Client: A methionine sits on a strand of my target, where the binder's first strand, helix and tail all meet it. The target is an Acidobacteriota bleomycin resistance protein: MTRFTSVTPNLVVRDLARSLAFYRDVLGFTISMSVPEAPSYVFVGLERDSVPVFLNDVKAAVEDYPAMASTPPGGTATMFFIVTDVDALHEVVAPRAPIVMPLKTQFYGMREFAVTDPDGHVITLAQRVAGD

My starting minibinder is: GRQTTTRTGLTLKRQDPADRTRRIPVTLDVVIVTRENDDGTVTHILTAREDGELVAELTIVADKPRSEQSVLKSLLKHIFAIGLMA

Predicted starting complex, target first:
């Protein structure tokens, strides 16, 4: 009777300080844990509203996952965040991040937009709208 | 045979038990014991204490010595998984 109870994105990044600035200052995450404590992090645990994201420096990640030695950061996996007020979030985020999908309401009842982070990870931010 | 002991600290944020909307800083005292085993593998034993109380323990056996930062990442992932932060 195995149950999956959670999943946490663990993003491998080229420049942890740059990625931290993006997730913290643009997307509003806060540091919940790190290695080392400061200031030259190789790993950071982030959280916003109990939603966790990990950032791993690419060099340090290869030590833990040698299979990643030949794979550059950024890739084909994307993230889909459900938020409570996507229009307010868009007003804060759009001036500060590359928009790759403009804010619009999709036929399936989600109002969403997408950005990329410094390594090219695609992030969709979406709100279920009243047509549900 | 050879064994070394390292002491270090970790700071993390944990949910306030009195207010689920608030996070409070927690400082952990970490002891890392690294032992070279007779078969050529290495054992790292990490204990984390909050104000003297053991709150987490992790044993890692590896083919070669892991760096302090690598084993601390493993300890933090373990702490996250057992729910100490939420």
């Amino acid at each position: 009777m195995t149950r999956f109870t959670s999943v946490t994105p663990n993003l491998v990044v080229r420049d942890l300080a740059r990625s931290l600035a993006f997730y913290r200052d643009v997307l509003g995450f806060t540091i919940s844990m790190s290695v080392p404590e400061a200031p030259s992090y190789v790993f950071v645990g982030l959280e916003r509203d109990s939603v966790p994201v990990f950032l791993n420096d690419v060099k340090a990640a290869v030590e833990d996952y040698p299979a990643m030695a030949s794979t550059p950061p950024g890739g084909t996996a994307t993230m889909f965040f459900i938020v409570t007020d996507v229009d307010a979030l868009h007003e804060v985020v759009a001036p500060r991040a590359p928009i790759v999908m403009p804010l619009k309401t999709q036929f399936y009842g989600m109002r969403e937009f997408a950005v990329t982070d410094p390594d090219g990870h695609v992030i969709t931010l979406a709100q279920r709208v009243a047509g549900d | 045979g050879r064994q070394t002991t390292t002491r270090t600290g970790l700071t993390l944020k944990r949910q306030d038990p009195a207010d689920r909307t608030r996070r409070i800083p927690v400082t952990l005292d970490v002891v890392i014991v690294t032992r070279e085993n007779d078969d050529g593998t290495v054992t790292h034993i990490l204990t984390a204490r909050e104000d003297g109380e053991l709150v987490a323990e992790l044993t890692i056996v590896a083919d070669k010595p892991r760096s302090e930062q690598s084993v601390l990442k493993s300890l933090l992932k373990h702490i996250f998984a057992i729910g100490l932060m939420a």

Consultant: The structures and effects here all come from computational prediction, with nothing measured in a lab. Each mutation changes the binder and is compared with the baseline, the best design so far.

Client: What does p.Phe80Trp do? This helix phenylalanine rests against target Met33, Pro52 and Phe54.

Consultant: It is predicted to be deleterious. No reliable binding arrangement emerges, so I can only suggest that tryptophan is too bulky for this hydrophobic patch.

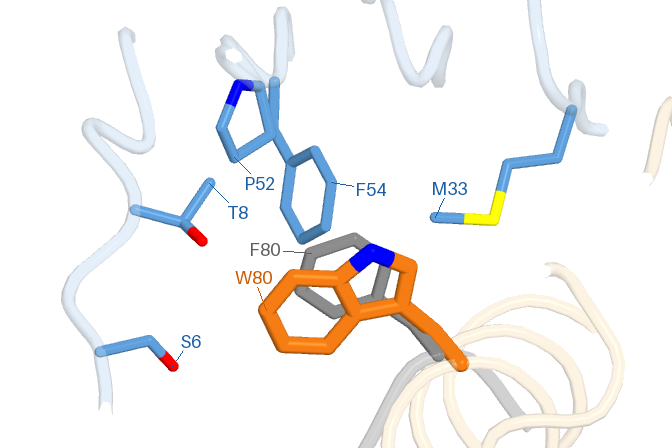
Binder p.Phe80Trp is shown with the old side chain gray, the new one orange, and target residues, including Met33, Pro52 and Phe54, blue. Dashes in these pictures mark polar contacts in a single prediction; the text goes by what most predictions agree on, which may be fewer bonds.

Client: And p.Phe80Lys with p.Met85Trp? Met85, in the binder's tail, lies against target Ser32 and Met33.

Consultant: Predicted binding is weaker, and the binder's placement is uncertain. A charge probably suits the hydrophobic patch poorly, but either mutation could be responsible.

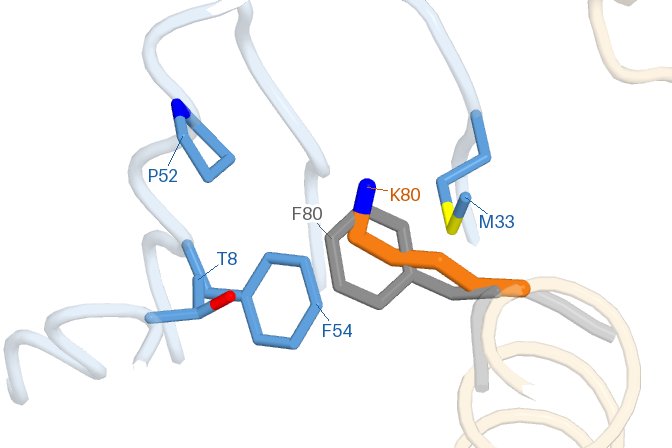
Binder p.Phe80Lys appears beside target Met33, Pro52 and Phe54.

Client: What about p.Lys73Ser? This helix lysine touches target Val35 and Phe43, hydrogen-bonds to Asn56 and the Ala60 backbone, and forms a salt bridge with Asp64.

Consultant: It is predicted to be neutral and is not kept. Serine retains only the Phe43 contact, while binder Lys77 switches its hydrogen bond from target Tyr65 to Asn56, perhaps compensating.

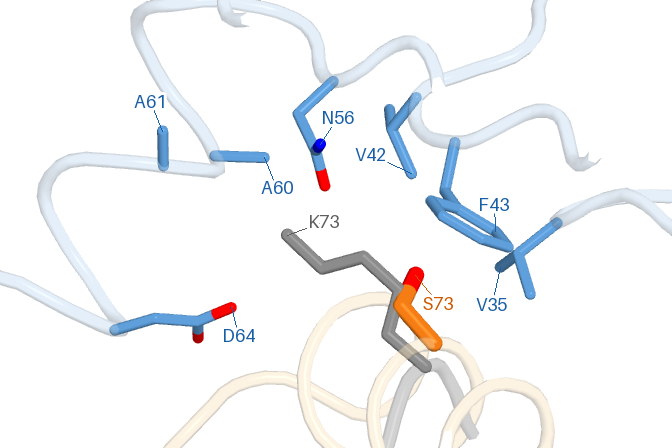
Target Val35, Phe43, Asn56 and Asp64 surround binder p.Lys73Ser.

Client: And p.Thr11Ile, on the first strand? The threonine lies against target Glu37, with backbone and side-chain hydrogen bonds.

Consultant: Predicted binding is about the same, so threonine stays. Isoleucine keeps the packing without the hydrogen bonds, suggesting that they contribute little.

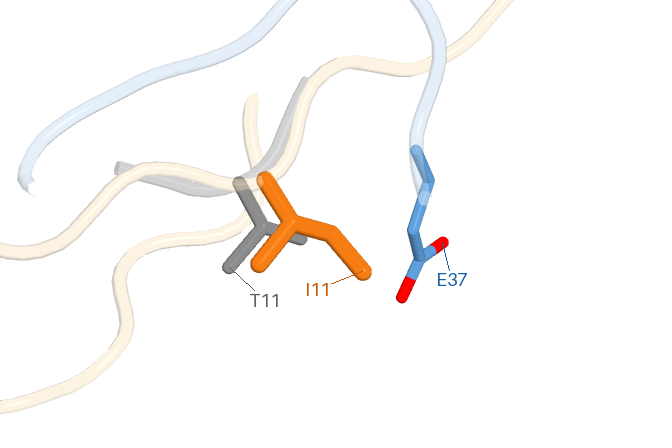
Binder p.Thr11Ile appears beside target Glu37.

Client: How does p.Lys73Phe fare, replacing the lysine that bonds to target Asn56 and Asp64?

Consultant: It is a predicted loss, with no dependable model of the complex. Unlike serine, phenylalanine has no polar side-chain group, which may matter among these neighbours.

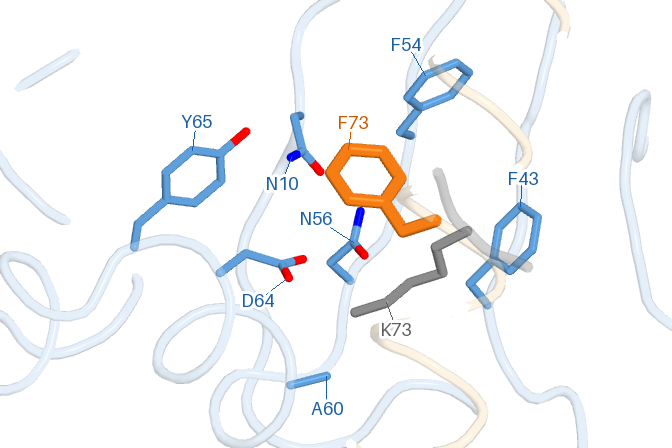
Binder p.Lys73Phe is drawn with target Phe43, Asn56, Asp64 and Tyr65.

Client: What of p.Arg66Met? This loop arginine forms a salt bridge with target Asp64.

Consultant: The mutant is predicted to bind worse. Its position on the target is unclear, but losing a positive charge beside an acidic helix is a plausible cause.

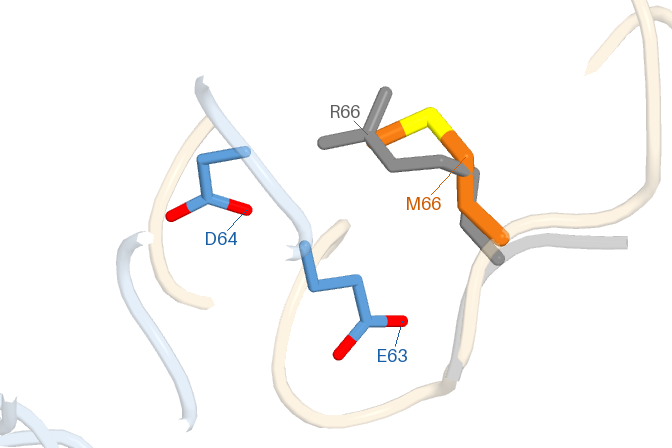
Target Glu63 and Asp64 accompany binder p.Arg66Met.

Client: And p.Phe80Val, replacing the ring against target Met33, Pro52 and Phe54?

Consultant: That is predicted to diminish binding. There are no trustworthy contacts to inspect, though valine may be too short to cover the patch.

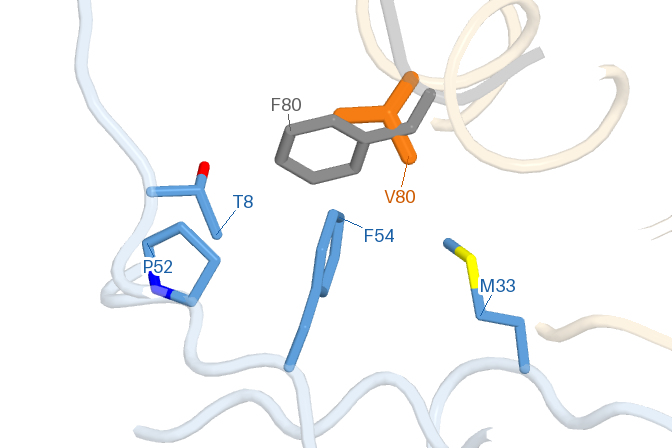
Binder p.Phe80Val appears with target Met33, Pro52 and Phe54.

Client: What about p.Lys13Val with p.Gln69Asn? The lysine pairs backbone to backbone with target Ser32, and the helix glutamine touches target Val35 and Val42.

Consultant: The pair is predicted to be beneficial and replaces the starting design as the baseline. Valine keeps the backbone bond and adds packing against Ser32, while asparagine retains glutamine's partners. Valine's preference for strands may help, but neither mutation is tested alone.

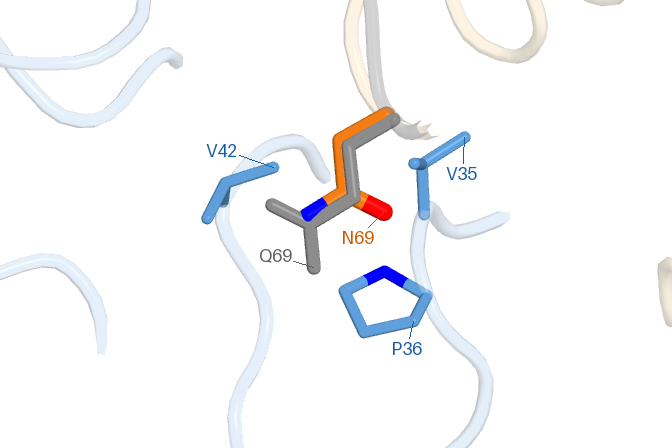
Binder p.Gln69Asn is shown with target Val35, Pro36 and Val42.

Client: And p.Leu12Ile? This strand leucine leans on target Met33.

Consultant: Predicted binding is stronger, and the mutation is carried forward. Isoleucine only grazes target Ser32 and Met33, so contacts don't explain it. Its beta-branched shape may steady the strand.

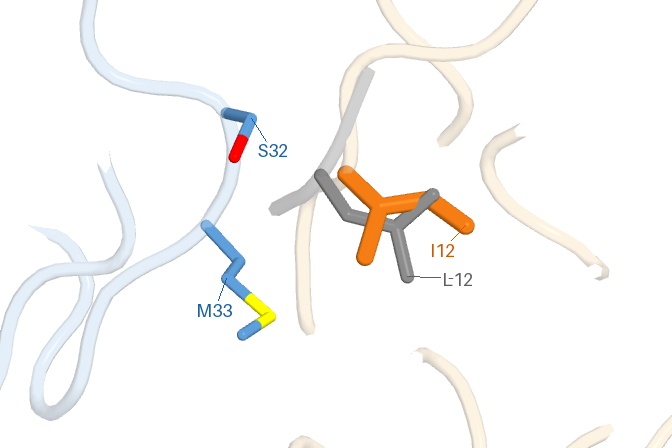
Target Ser32 and Met33 appear beside binder p.Leu12Ile.

Client: What does p.Gly9Tyr do? That strand glycine scarcely reaches target Glu37.

Consultant: It is a predicted gain and joins the baseline. Tyrosine's contact is just as faint, so the benefit may come from replacing a flexible glycine within a strand.

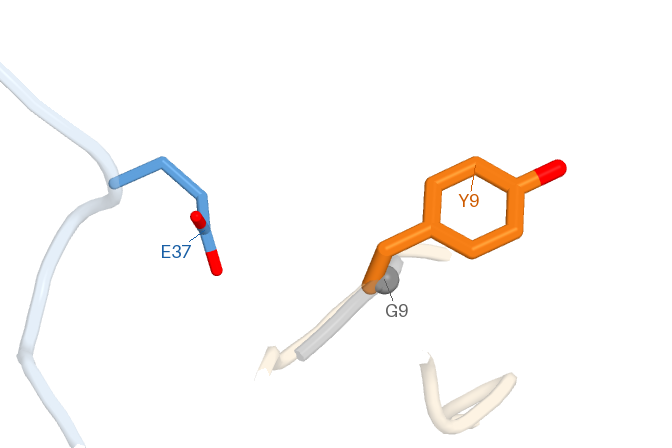
Binder p.Gly9Tyr is drawn with target Glu37.

Client: How about p.Asn69Ala with p.Lys73Met? The asparagine touches target Val35 and Val42, while the lysine now engages target Phe43, Asn56 and Asp64.

Consultant: Predicted binding is far weaker. Alanine nearly loses contact with the valines, and methionine rests against target Val35, Phe43 and Ala60 without lysine's polar bonds. Either loss, or both, could matter.

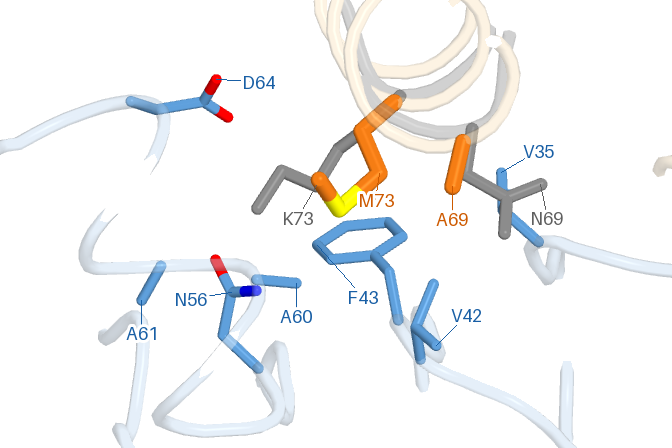
Binder p.Asn69Ala and p.Lys73Met appear with target Val35, Val42, Phe43, Asn56 and Asp64.

Client: And p.Lys73Tyr, at the same lysine facing target Phe43, Asn56 and Asp64?

Consultant: It is predicted to be neutral, so lysine stays. Tyrosine lies against those residues and target Tyr65, and hydrogen-bonds to target Asn10 and Tyr65. With serine also tolerated and phenylalanine not, a polar group seems more important here than charge.

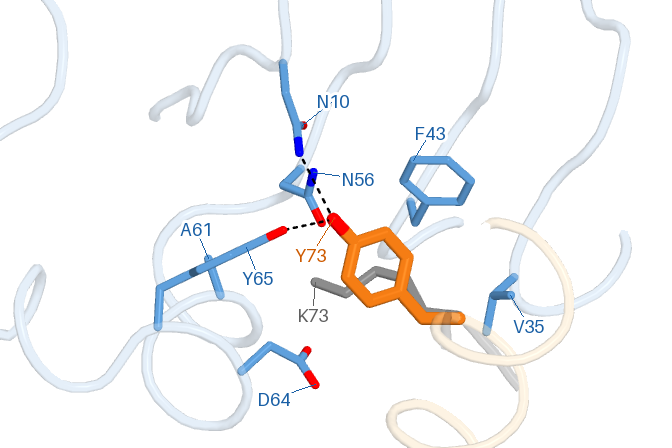
Target Asn10, Phe43, Asn56, Asp64 and Tyr65 surround binder p.Lys73Tyr.

Client: What of p.Leu10Val with p.Lys77Ile? The strand leucine now only brushes target Ser34, Val35 and Glu37, and the helix lysine skims target Phe43, Phe54 and Tyr65.

Consultant: Together they are predicted to boost binding, and both are kept. Isoleucine settles against Phe43 as binder Leu76 loses that contact, while valine just grazes Glu37. A hydrophobic partner for the ring and a strand-favoring valine could each contribute.

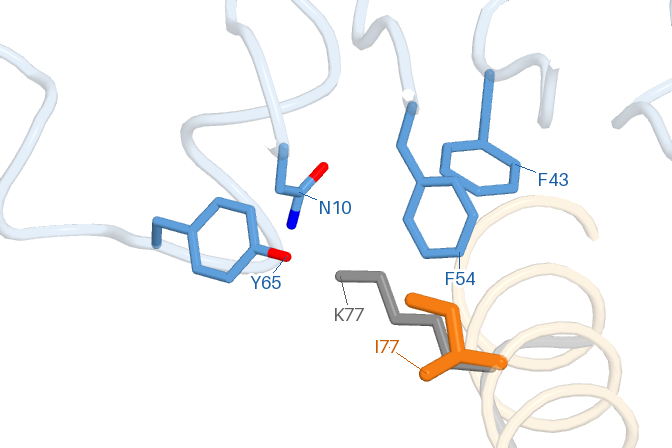
Binder p.Lys77Ile is shown with target Phe43, Phe54 and Tyr65.

Client: And p.Ile12Leu with p.Ser70Tyr? The isoleucine lightly touches target Ser32 and Met33, and the helix serine contacts target Glu63 and hydrogen-bonds to Asp64.

Consultant: This mutant is predicted to bind worse. Leucine's contacts stay faint, and tyrosine meets the acidic residues without the hydrogen bond. Undoing the earlier isoleucine gain could explain the loss, so tyrosine's share is uncertain.

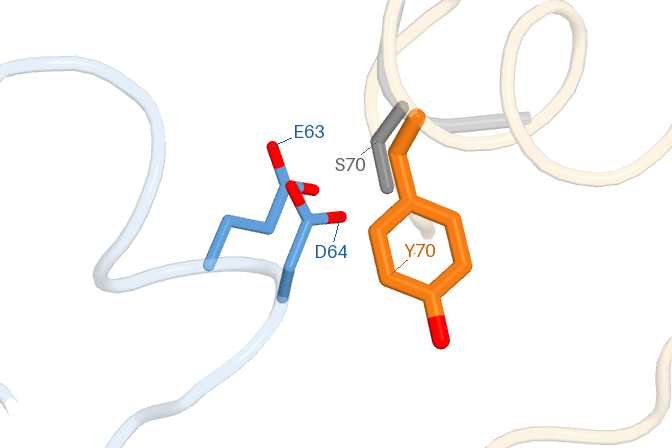
Binder p.Ser70Tyr appears beside target Glu63 and Asp64.

Client: What about p.Val13Ala with p.Phe80Trp? The valine pairs with and rests against target Ser32, and the phenylalanine covers the target's Met33 patch.

Consultant: The combination is predicted to be deleterious, which the local contacts don't explain: both residues keep their partners, and tryptophan adds target Thr8. Elsewhere, binder Ile77 reaches target Phe54, and binder Arg23 loses its packing against target Glu47. Tryptophan's earlier result makes it a suspect.

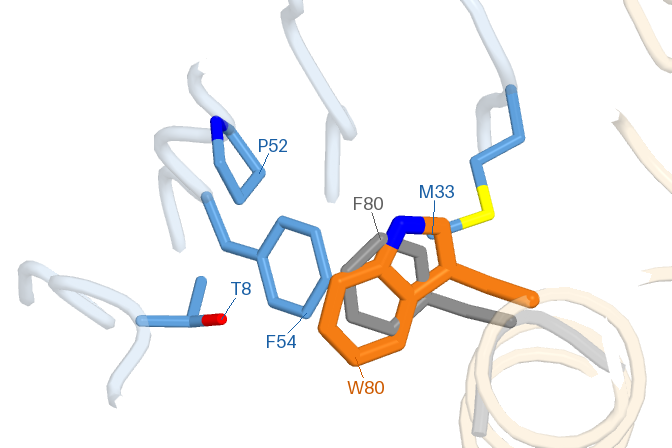
Binder p.Phe80Trp is drawn with target Thr8, Met33, Pro52 and Phe54.

Client: And p.Ser67Asn with p.Phe80Ser? The loop serine hydrogen-bonds to target Glu63, and the phenylalanine covers that same patch.

Consultant: That is a large predicted loss. Asparagine hardly reaches Glu63, and the new serine only skims target Met33 and Phe54. Binder Arg23 and Ser70 also lose packing, although binder Ile77 gains contact with Phe54. An uncovered patch and lost hydrogen bonds may both contribute.

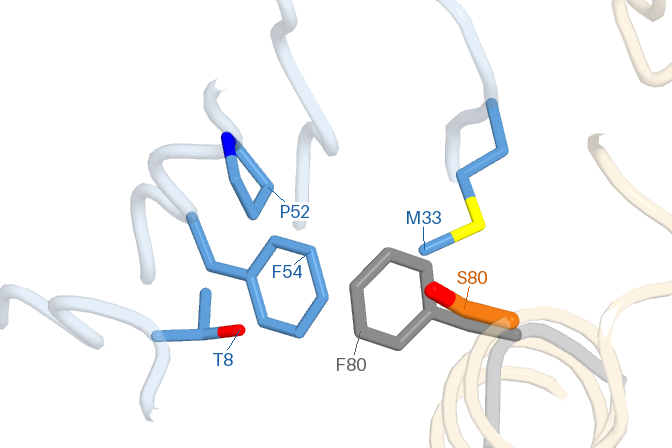
Target Met33, Pro52 and Phe54 accompany binder p.Phe80Ser.

Client: What does p.Ile12Lys do, where isoleucine lightly touches target Ser32 and Met33?

Consultant: The mutant is predicted to bind far worse. Lysine's own contacts are similarly faint, but binder Met85 loses its packing against those residues. Again binder Arg23 loses packing and binder Ile77 reaches target Phe54. A charge here may unsettle the hydrophobic cluster around Met33.

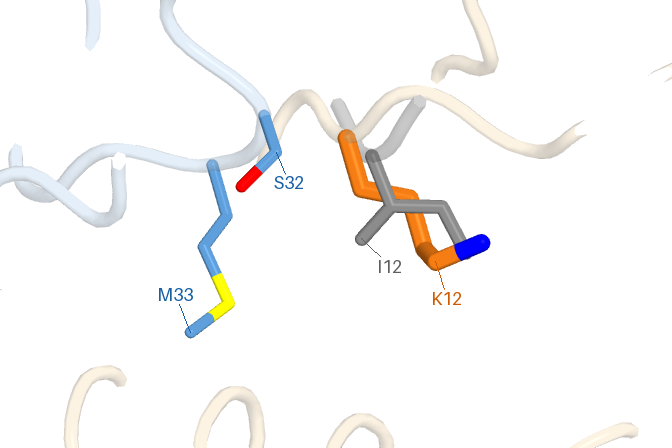
Binder p.Ile12Lys appears beside target Ser32 and Met33.

Client: Which design comes out best overall?

Consultant: The one carrying p.Gly9Tyr, p.Leu10Val, p.Leu12Ile, p.Lys13Val, p.Gln69Asn and p.Lys77Ile. It is predicted to bind far better than the start, with a confidently modelled interface: GRQTTTRTYVTIVRQDPADRTRRIPVTLDVVIVTRENDDGTVTHILTAREDGELVAELTIVADKPRSENSVLKSLLIHIFAIGLMA

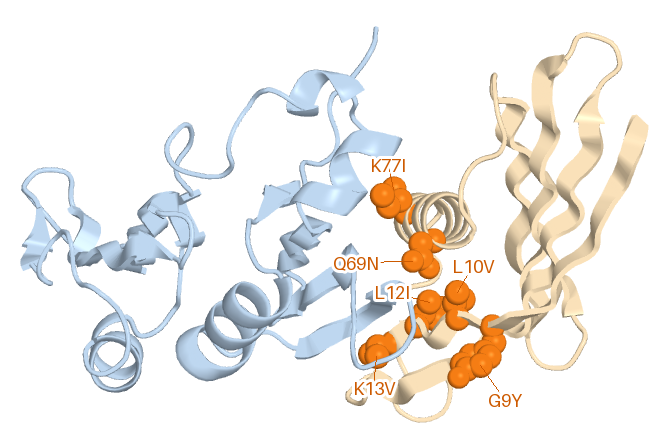
The whole complex shows the target in pale blue and the binder in pale orange, with side chains that differ from the start as orange spheres.

Client: So what does this target want from a binder?

Consultant: The predictions favor a hydrophobic helix face against the target's strands. Binder Phe80 covers target Met33, Pro52 and Phe54, supported by binder Leu72, Leu76 and Ile77 around target Val35 and Phe43, and by binder Met85 against Met33.

Toward target Glu63 and Asp64, they favor polar partners: binder Arg66, Ser67, Ser70 and a hydrogen-bonding side chain at position 73. On the binder's first strand, they favor tyrosine over glycine at 9 and isoleucine at 12, with Val13 pairing with target Ser32. The support for binder Val10, Val13, Ser67, Asn69, Ser70, Ile77 and Met85 comes only from paired mutations, and the helix leucines are untested.

The changes to avoid in the binder, by these predictions, are a larger, smaller or charged residue at 80, lysine at 12, losing the charge at 66, and a purely hydrophobic side chain at 73.